Biochemist: The target is a bacterial HTH merR-type domain-containing protein, with this sequence: MFSDDTTPVYAISVAAQLAGLHPQTLRQYDKLGLVSPQRTNGRNRLYSARDIARLQEVADLSAAGVSLEGIRRVLELQAEVERLRDEIETFTREKRSTALVLWNPSRRRGA

The starting binder is this nanobody, numbered sequentially along its chain: QVQLQESGGGLVQPGGSLRLSCAASGTTSRLYLMGWYRQAPGKERELVASIARNGGTQYAESVEGRFTISRDNVKNTLYLQMNSLKPEDTAMYYCRDLGRTSWGQGTQVTVSS

Here is the predicted structure of the unmutated complex.
């Protein structure tokens, strides 16, 4: 089942096509540490769906005139925002489940 | 955090056409890469086509030239135009945000006379 957006499945030529970039640009972003694909089998660059989304974000910011250092900081902040959002969702789900166990079993309503 | 809803599936004769739609709602600000997958009975789910926000596309070899993926970034809707349909295209078709783990519920496409 293909549910993991972090699985490296795309070769550089495919990732470049999907990102609307040249493969050389992808190599440059890897060298600069902006988007670094996994080297599965020790040699081949394989990009995940998440990597391709990040490539497109970098290209958008570059086209808008953001410096490479600015782009790196934006990507770091966006990743942190996503992590915090995921933590809030998990906490909210757990709090709701716990509240139902503690409060709802004894709750009765007259109609 | 993204809800995906597919529509447009159905029964069609060989050689016919269908247009699938996938409406995305919720936190849609980072839908950079979206795609269509399909799963035929007894087979693994396979990528059919994908499209990046800037228009870059990829197609499975088996559908290239017959299917066209497109997207409306204002409506956050993904489309798959399927032409020259064949019985082997029969499958459940799923929309996916490939930058996240979100999937739709699927829409059935059946190609049979």
């Amino acid at each position: 089942m293909f549910s993991d957006d972090t699985t490296p499945v795309y070769a550089i030529s495919v990732a470049a096509q999907l990102a609307g970039l040249h493969p050389q640009t992808l190599r440059q972003y890897d060298k600069l540490g902006l988007v670094s694909p996994q080297r599965t089998n020790g040699r081949n660059r394989l990009y995940s769906a998440r990597d391709i989304a990040r490539l497109q974000e970098v290209a958008d910011l570059s086209a808008a005139g953001v410096s490479l250092e600015g782009i790196r900081r934006v990507l770091e902040l966006q990743a942190e925002v996503e992590r915090l959002r995921d933590e809030i969702e998990t906490f909210t789900r757990e709090k709701r489940s716990t509240a139902l166990v503690l409060w709802n079993p004894s709750r009765r309503r007259g109609a | 955090q993204v809800q995906l809803q597919e529509s447009g599936g159905g029964l069609v004769q060989p050689g016919g056409s269908l247009r699938l739609s996938c409406a995305a709602s919720g936190t849609t600000s980072r839908l950079y890469l979206m795609g269509w997958y399909r799963q035929a009975p007894g087979k693994e789910r396979e990528l059919v086509a994908s499209i990046a926000r800037n228009g870059g596309t990829q197609y499975a070899e088996s559908v290239e030239g017959r299917f066209t993926i497109s997207r409306d970034n204002v409506k956050n809707t993904l489309y798959l135009q399927m032409n020259s349909l064949k019985p082997e295209d029969t499958a459940m078709y799923y929309c996916r945000d490939l930058g996240r783990t979100s999937w739709g519920q699927g829409t059935q496409v059946t190609v049979s006379s």

Structural biologist: Every structure and binding outcome here is a computed prediction, not a measurement.

Biochemist: What would you expect the first trial, Tyr32→Arg in the nanobody's CDR1, to do to binding?

Structural biologist: Probably weaken it. Neither version settles into a reliable pose, so no contacts explain the difference. The starting design remains the incumbent, our best so far.

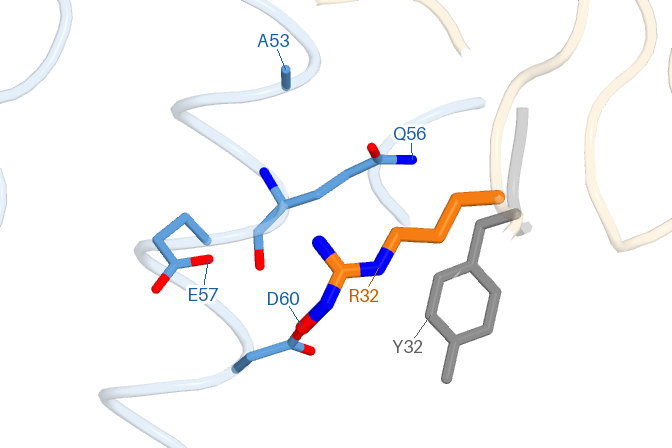
Tyr32→Arg near target Ala53, Gln56, Glu57 and Asp60, with the old binder laid onto the new pose, the old side chain gray, the new orange and target residues blue. In every panel, a dashed line is a polar contact in that particular model; only those that persist from model to model count as bonds in the text.

Biochemist: Does Gly99→Ser in CDR3 help or harm binding?

Structural biologist: It is predicted to help. A credible pose emerges, with Ser99 grazing the target's Asp5, Ala49, Arg50 and Ala53, though such light contacts hardly explain the gain. This becomes the incumbent.

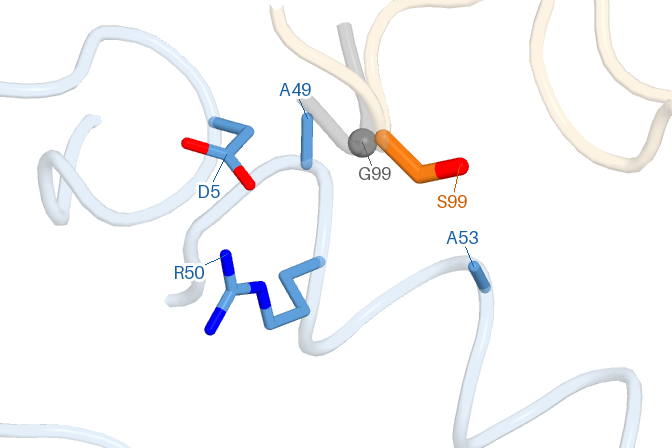
Gly99→Ser with target Asp5, Ala49, Arg50 and Ala53.

Biochemist: Would Arg30→Asn/Arg100→Ala, in CDR1 and CDR3, disrupt binding?

Structural biologist: Yes, predicted binding suffers, and the pose becomes uncertain. In the incumbent, Arg30 forms a salt bridge with target Glu57, while Arg100 sits near the like charge of target Arg85. Losing the bridge may outweigh any relief from repulsion, but the mutations cannot be judged separately. We keep both arginines.

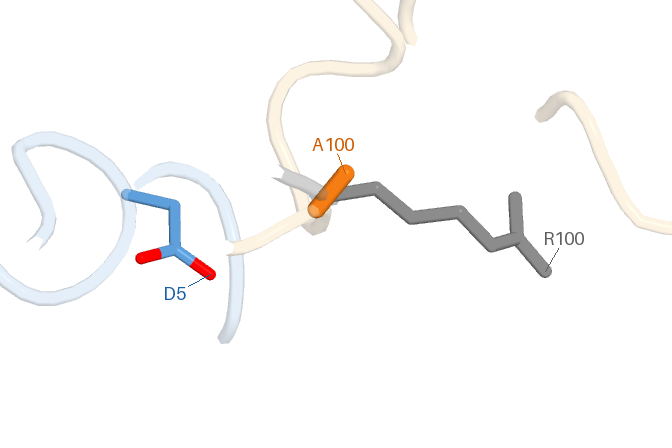
Arg100→Ala with target Asp5.

Biochemist: Is the binder improved by Tyr32→Lys?

Structural biologist: It appears not; predicted binding worsens sharply. The incumbent's Tyr32 rests against target Ala53, Gln56 and Glu57, with a backbone hydrogen bond to Gln56 and a hydrogen bond to Glu57. Lysine leaves no dependable pose. A positive charge might seem suited to a glutamate, but it apparently cannot replace a broad ring tipped with a hydroxyl. Tyrosine stays.

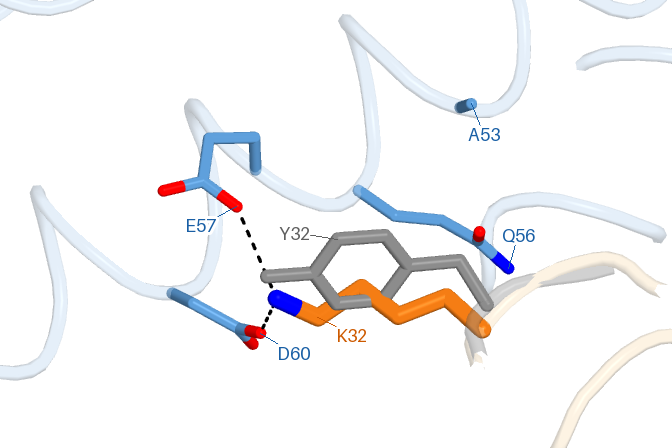
Tyr32→Lys with target Ala53, Gln56, Glu57 and Asp60.

Biochemist: Is Tyr32→Asp/Asn54→Ser likely to make the binder stickier?

Structural biologist: No, likely less sticky, and the pair is dropped. Asn54, in CDR2, only brushes the target from Gln17 to Gly20, whereas the variant cannot be placed with confidence. I suspect the aspartate, which removes the ring and could repel target Glu57, but this trial does not isolate it.

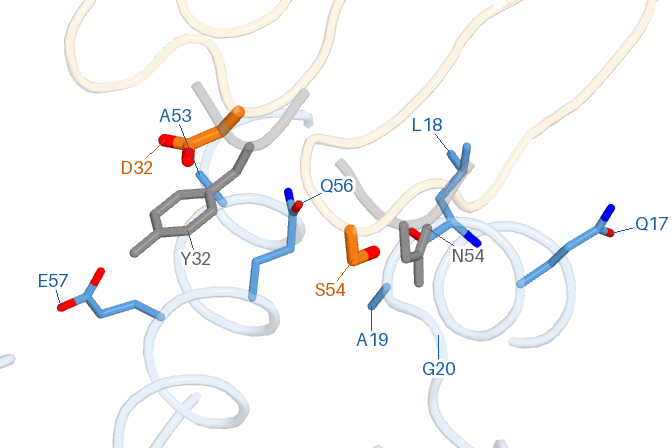
Tyr32→Asp/Asn54→Ser with target Gln17 to Gly20, Ala53, Gln56 and Glu57.

Biochemist: Is the Asn54→Asp variant worse at binding than the incumbent?

Structural biologist: Yes, it is predicted to be far worse, with no convincing pose. Asparagine's light touch on target Gln17, Leu18, Ala19 and Gly20 gives little warning of that. Since aspartate has nearly the same shape, its negative charge is the likely problem beside this uncharged stretch. We discard it.

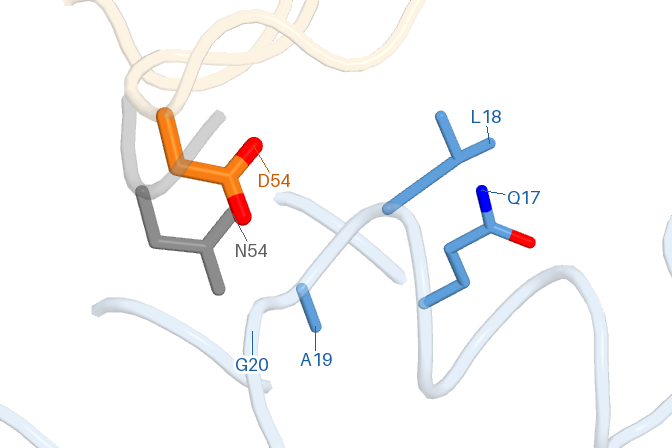
Asn54→Asp with target Gln17, Leu18, Ala19 and Gly20.

Biochemist: What would you expect from Ser99→Arg, if anything?

Structural biologist: Probably much weaker binding. Serine sits lightly against target Asp5, Ala49, Arg50 and Ala53, and with arginine the pose is no longer trustworthy. The long, positive side chain may lack room or be repelled by Arg50. The incumbent stands.

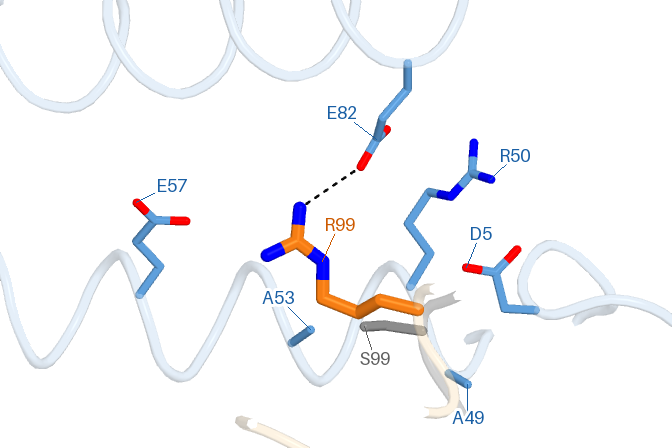
Ser99→Arg with target Asp5, Ala49, Arg50, Ala53, Glu57 and Glu82.

Biochemist: Tell me plainly whether Ser50→Leu in CDR2 helps or harms.

Structural biologist: It helps, by the prediction. Serine only skims target Leu18, while leucine packs against target Tyr10. The binder's Gln58 also comes to rest on target Val14 and Leu18. A larger nonpolar side chain plausibly covers this hydrophobic patch better than a small polar one. This is the new incumbent.

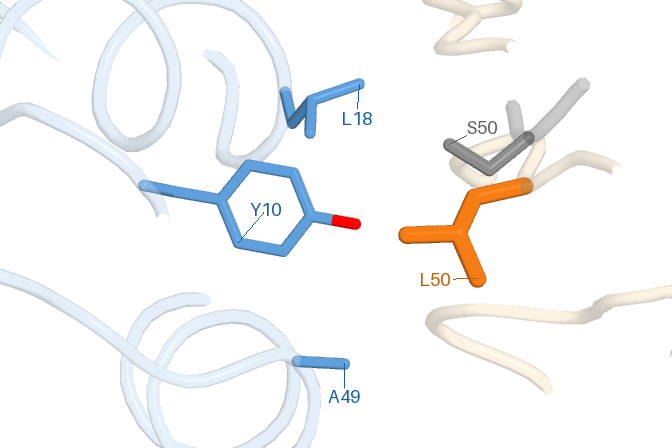
Ser50→Leu with target Tyr10, Leu18 and Ala49.

Biochemist: Would Arg53→Lys/Leu98→Met, in CDR2 and CDR3, disrupt binding?

Structural biologist: No, predicted binding looks undisturbed. Arg53's salt bridge with target Asp60 gives way to a faint lysine contact with target Gln56. Met98 lies against target Asp5 and Ala49 just as leucine does, and the binder's Leu33 gains packing on target Ala53. The changes may offset one another or simply matter little. Neither mutation is kept.

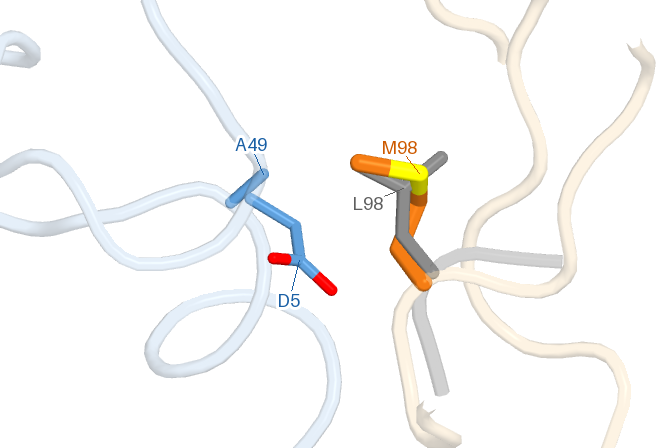
Leu98→Met with target Asp5 and Ala49.

Biochemist: Does Thr101→Ser in CDR3 improve the binder?

Structural biologist: It appears not; predicted binding is about the same. Threonine grazes target Arg50 and Glu82, and serine forms a hydrogen bond to Arg50. Such a bond may gain little if it merely replaces one to water. Threonine stays.

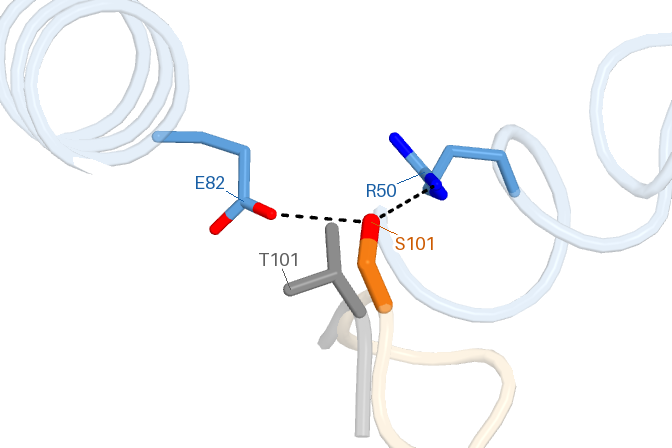
Thr101→Ser with target Arg50 and Glu82.

Biochemist: Is Tyr32→Leu likely to make it stickier?

Structural biologist: No, likely less sticky. In this incumbent, Tyr32 packs along target Gln56, Glu57 and Asp60, with a backbone hydrogen bond to Gln56 and a hydrogen bond to Asp60. Leucine makes only glancing contact with target Ala53, Gln56 and Glu57, and the binder's Ala52 loses its packing on target Leu18. Hydrophobicity alone seems insufficient here, so we keep tyrosine.

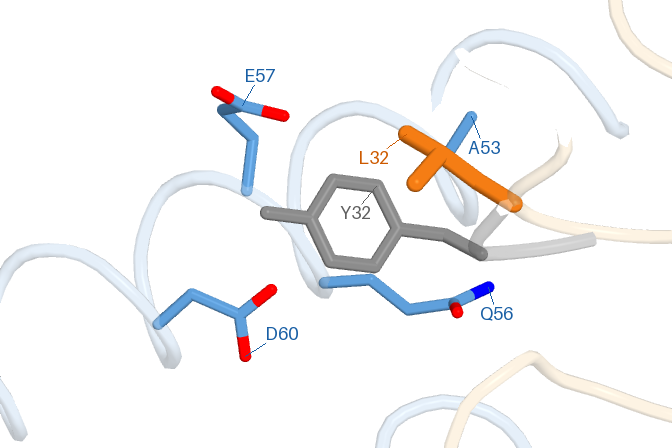
Tyr32→Leu with target Ala53, Gln56, Glu57 and Asp60.

Biochemist: Does the Ala52→Gly/Ser99→Gly variant, altered in CDR2 and CDR3, bind worse than the incumbent?

Structural biologist: No, it is predicted to bind better. Position 52 trades packing on target Leu18 for light contact with Leu18 and Gln56. Position 99, glycine again, skims target Arg50 as well as Ala53. The gains lie nearby: the binder's Arg53 and Thr57 make backbone hydrogen bonds to target Gln56 and Gln17, respectively, and its Gln58 also bonds to Gln17. Glycine may let CDR2 settle closer, though neither mutation can take sole credit. Both enter the incumbent.

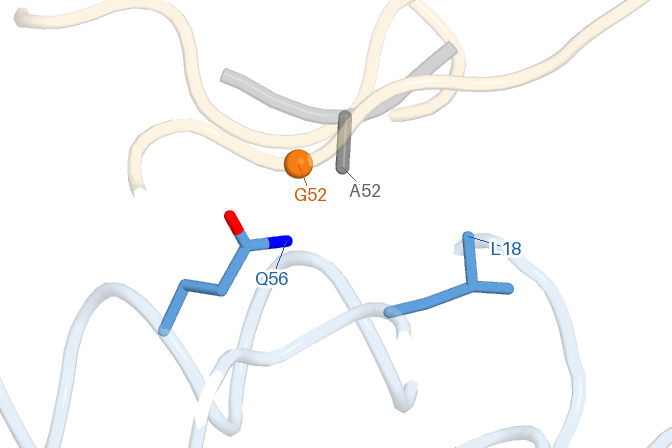
Ala52→Gly with target Leu18 and Gln56.

Biochemist: How would you expect Arg53→Phe to affect binding strength?

Structural biologist: Probably very little. Phenylalanine preserves the backbone hydrogen bond to target Gln56, although the binder's Gln58 loses its bond to target Gln17. A backbone interaction needs no particular side chain, which may explain the tolerance. The incumbent keeps arginine.

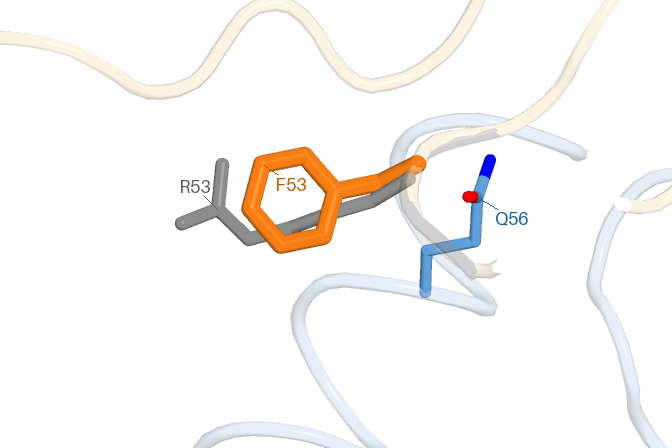
Arg53→Phe with target Gln56.

Biochemist: Does Arg100→Tyr help or harm?

Structural biologist: Neither, really, in the prediction. Arginine just reaches target Asp5, and tyrosine just reaches target Glu82. With so little contact either way, the position seems peripheral, and we leave it unchanged.

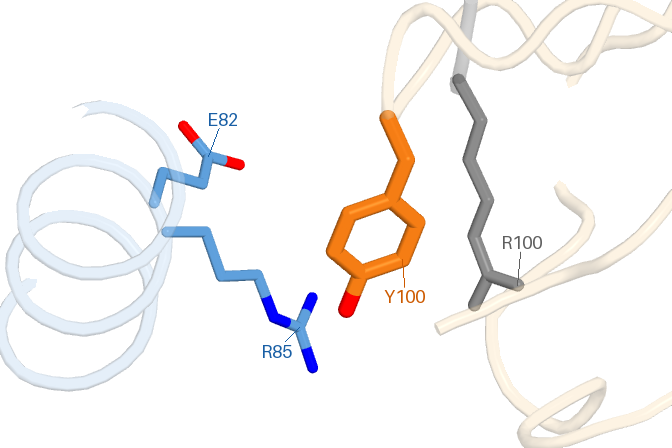
Arg100→Tyr with target Glu82 and Arg85.

Biochemist: Would Gly56→Arg in the binder's CDR2 disrupt binding?

Structural biologist: Yes, predicted binding weakens. Glycine lightly touches target Gln17 and Leu18. Arginine packs on Gln17, and the binder's Leu33 gains a backbone hydrogen bond to target Gln56. However, the binder's Arg53 loses its backbone bond to that same glutamine, and its Gln58 loses the bond to Gln17. The added bulk may shift the loop, costing more than it gains. Glycine stays.

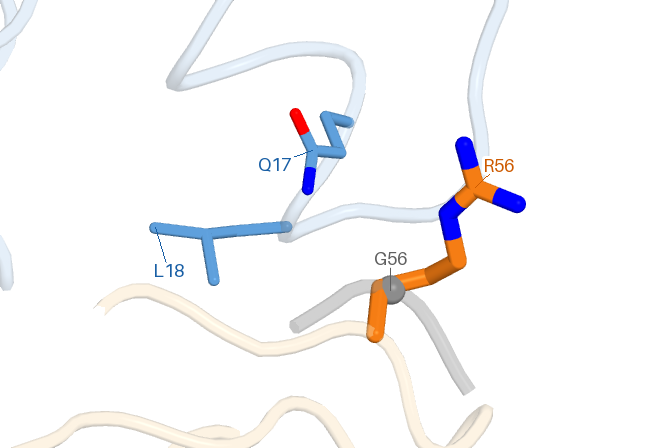
Gly56→Arg with target Gln17 and Leu18.

Biochemist: Is the binder improved by Tyr32→Trp/Gly52→Arg?

Structural biologist: It appears not; predicted binding is far worse, and no clear pose survives. The incumbent's Tyr32 lies along target Ala53, Gln56, Glu57 and Asp60, hydrogen bonding to Asp60, while Gly52 sits lightly by target Leu18 and Gln56. Both replacements are bulkier, and either could spoil the fit. Neither is adopted.

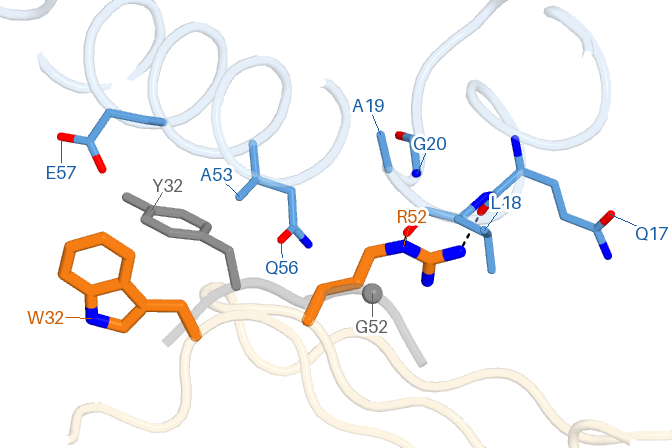
Tyr32→Trp/Gly52→Arg with target Gln17 to Gly20, Ala53, Gln56 and Glu57.

Biochemist: Is Gly52→Arg alone likely to make it stickier?

Structural biologist: No, likely much less sticky, again without a reliable pose. The space by target Leu18 and Gln56 accommodates glycine or alanine but apparently not arginine. This mutation is enough to account for the previous result, so tryptophan at 32 remains unjudged. The incumbent holds.

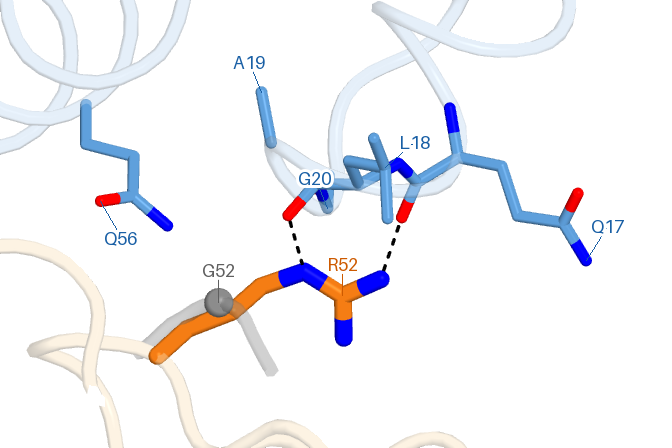
Gly52→Arg with target Gln17, Leu18, Ala19, Gly20 and Gln56.

Biochemist: Is the Asn54→Ser/Leu98→Thr variant a worse binder than the incumbent?

Structural biologist: No, it is predicted to be better. Position 54 remains in light contact, moving from target Ala19 and Gln56 to Gly20 and Gln56. Leu98 packs on target Ala49, while threonine also packs on target Asp5. The binder's Gly99 gains a backbone hydrogen bond to Asp5 and its Leu47 packs on target Phe2, though its Gln58 loses the bond to target Gln17. Smaller side chains may let the target's N-terminal segment draw closer, but the credit belongs to the pair. Both are kept.

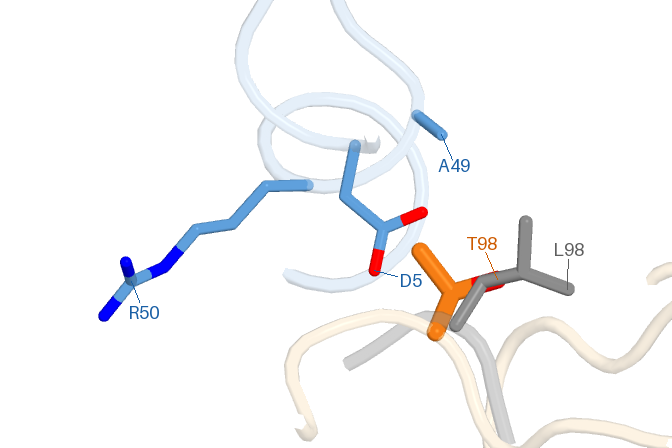
Leu98→Thr with target Asp5, Ala49 and Arg50.

Biochemist: Which design is best overall?

Structural biologist: That last one, carrying Ser50→Leu/Ala52→Gly/Asn54→Ser/Leu98→Thr, with position 99 back at its original glycine. It is predicted to bind far better than the start, although confidence in its interface is only moderate.

Its sequence is: QVQLQESGGGLVQPGGSLRLSCAASGTTSRLYLMGWYRQAPGKERELVALIGRSGGTQYAESVEGRFTISRDNVKNTLYLQMNSLKPEDTAMYYCRDTGRTSWGQGTQVTVSS

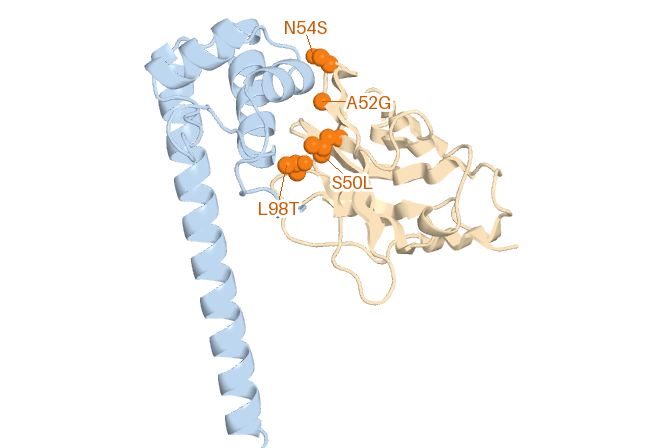
The final complex, with the target pale blue, the binder pale orange and side chains that differ from the start as orange spheres.

Biochemist: So what does this target want from a binder?

Structural biologist: Along the target helix bearing Ala53, Gln56, Glu57 and Asp60, the predictions favor tyrosine at binder position 32, which offers both packing and hydrogen bonding. Arginine, lysine and leucine each do worse there. The binder's Arg30 and Arg53 form salt bridges with Glu57 and Asp60, respectively, although position 53 also tolerates phenylalanine and may matter more for its backbone bond to Gln56.

The target's nonpolar surfaces are best matched by nonpolar side chains. The binder's Leu50 covers Tyr10 and Leu18, its Leu33 meets Ala49, Ile52 and Ala53, and its framework Tyr37 and Leu47 pack on Phe2. Of these, only Leu50 is supported by a mutation of its own. Among the polar residues, binder Gln58 rests on target Val14 and Leu18, and binder Thr57 makes a backbone bond to target Gln17. Target Asp5 is held by CDR3, through a salt bridge from Arg96, packing from Thr98 and a backbone bond from Gly99.

Finally, the predictions favor small, uncharged residues at binder positions 52, 54, 56 and 99. They argue against arginine at 52, 56 or 99 and aspartate at 54, while the substitutions tried singly at 100 and 101 make little difference.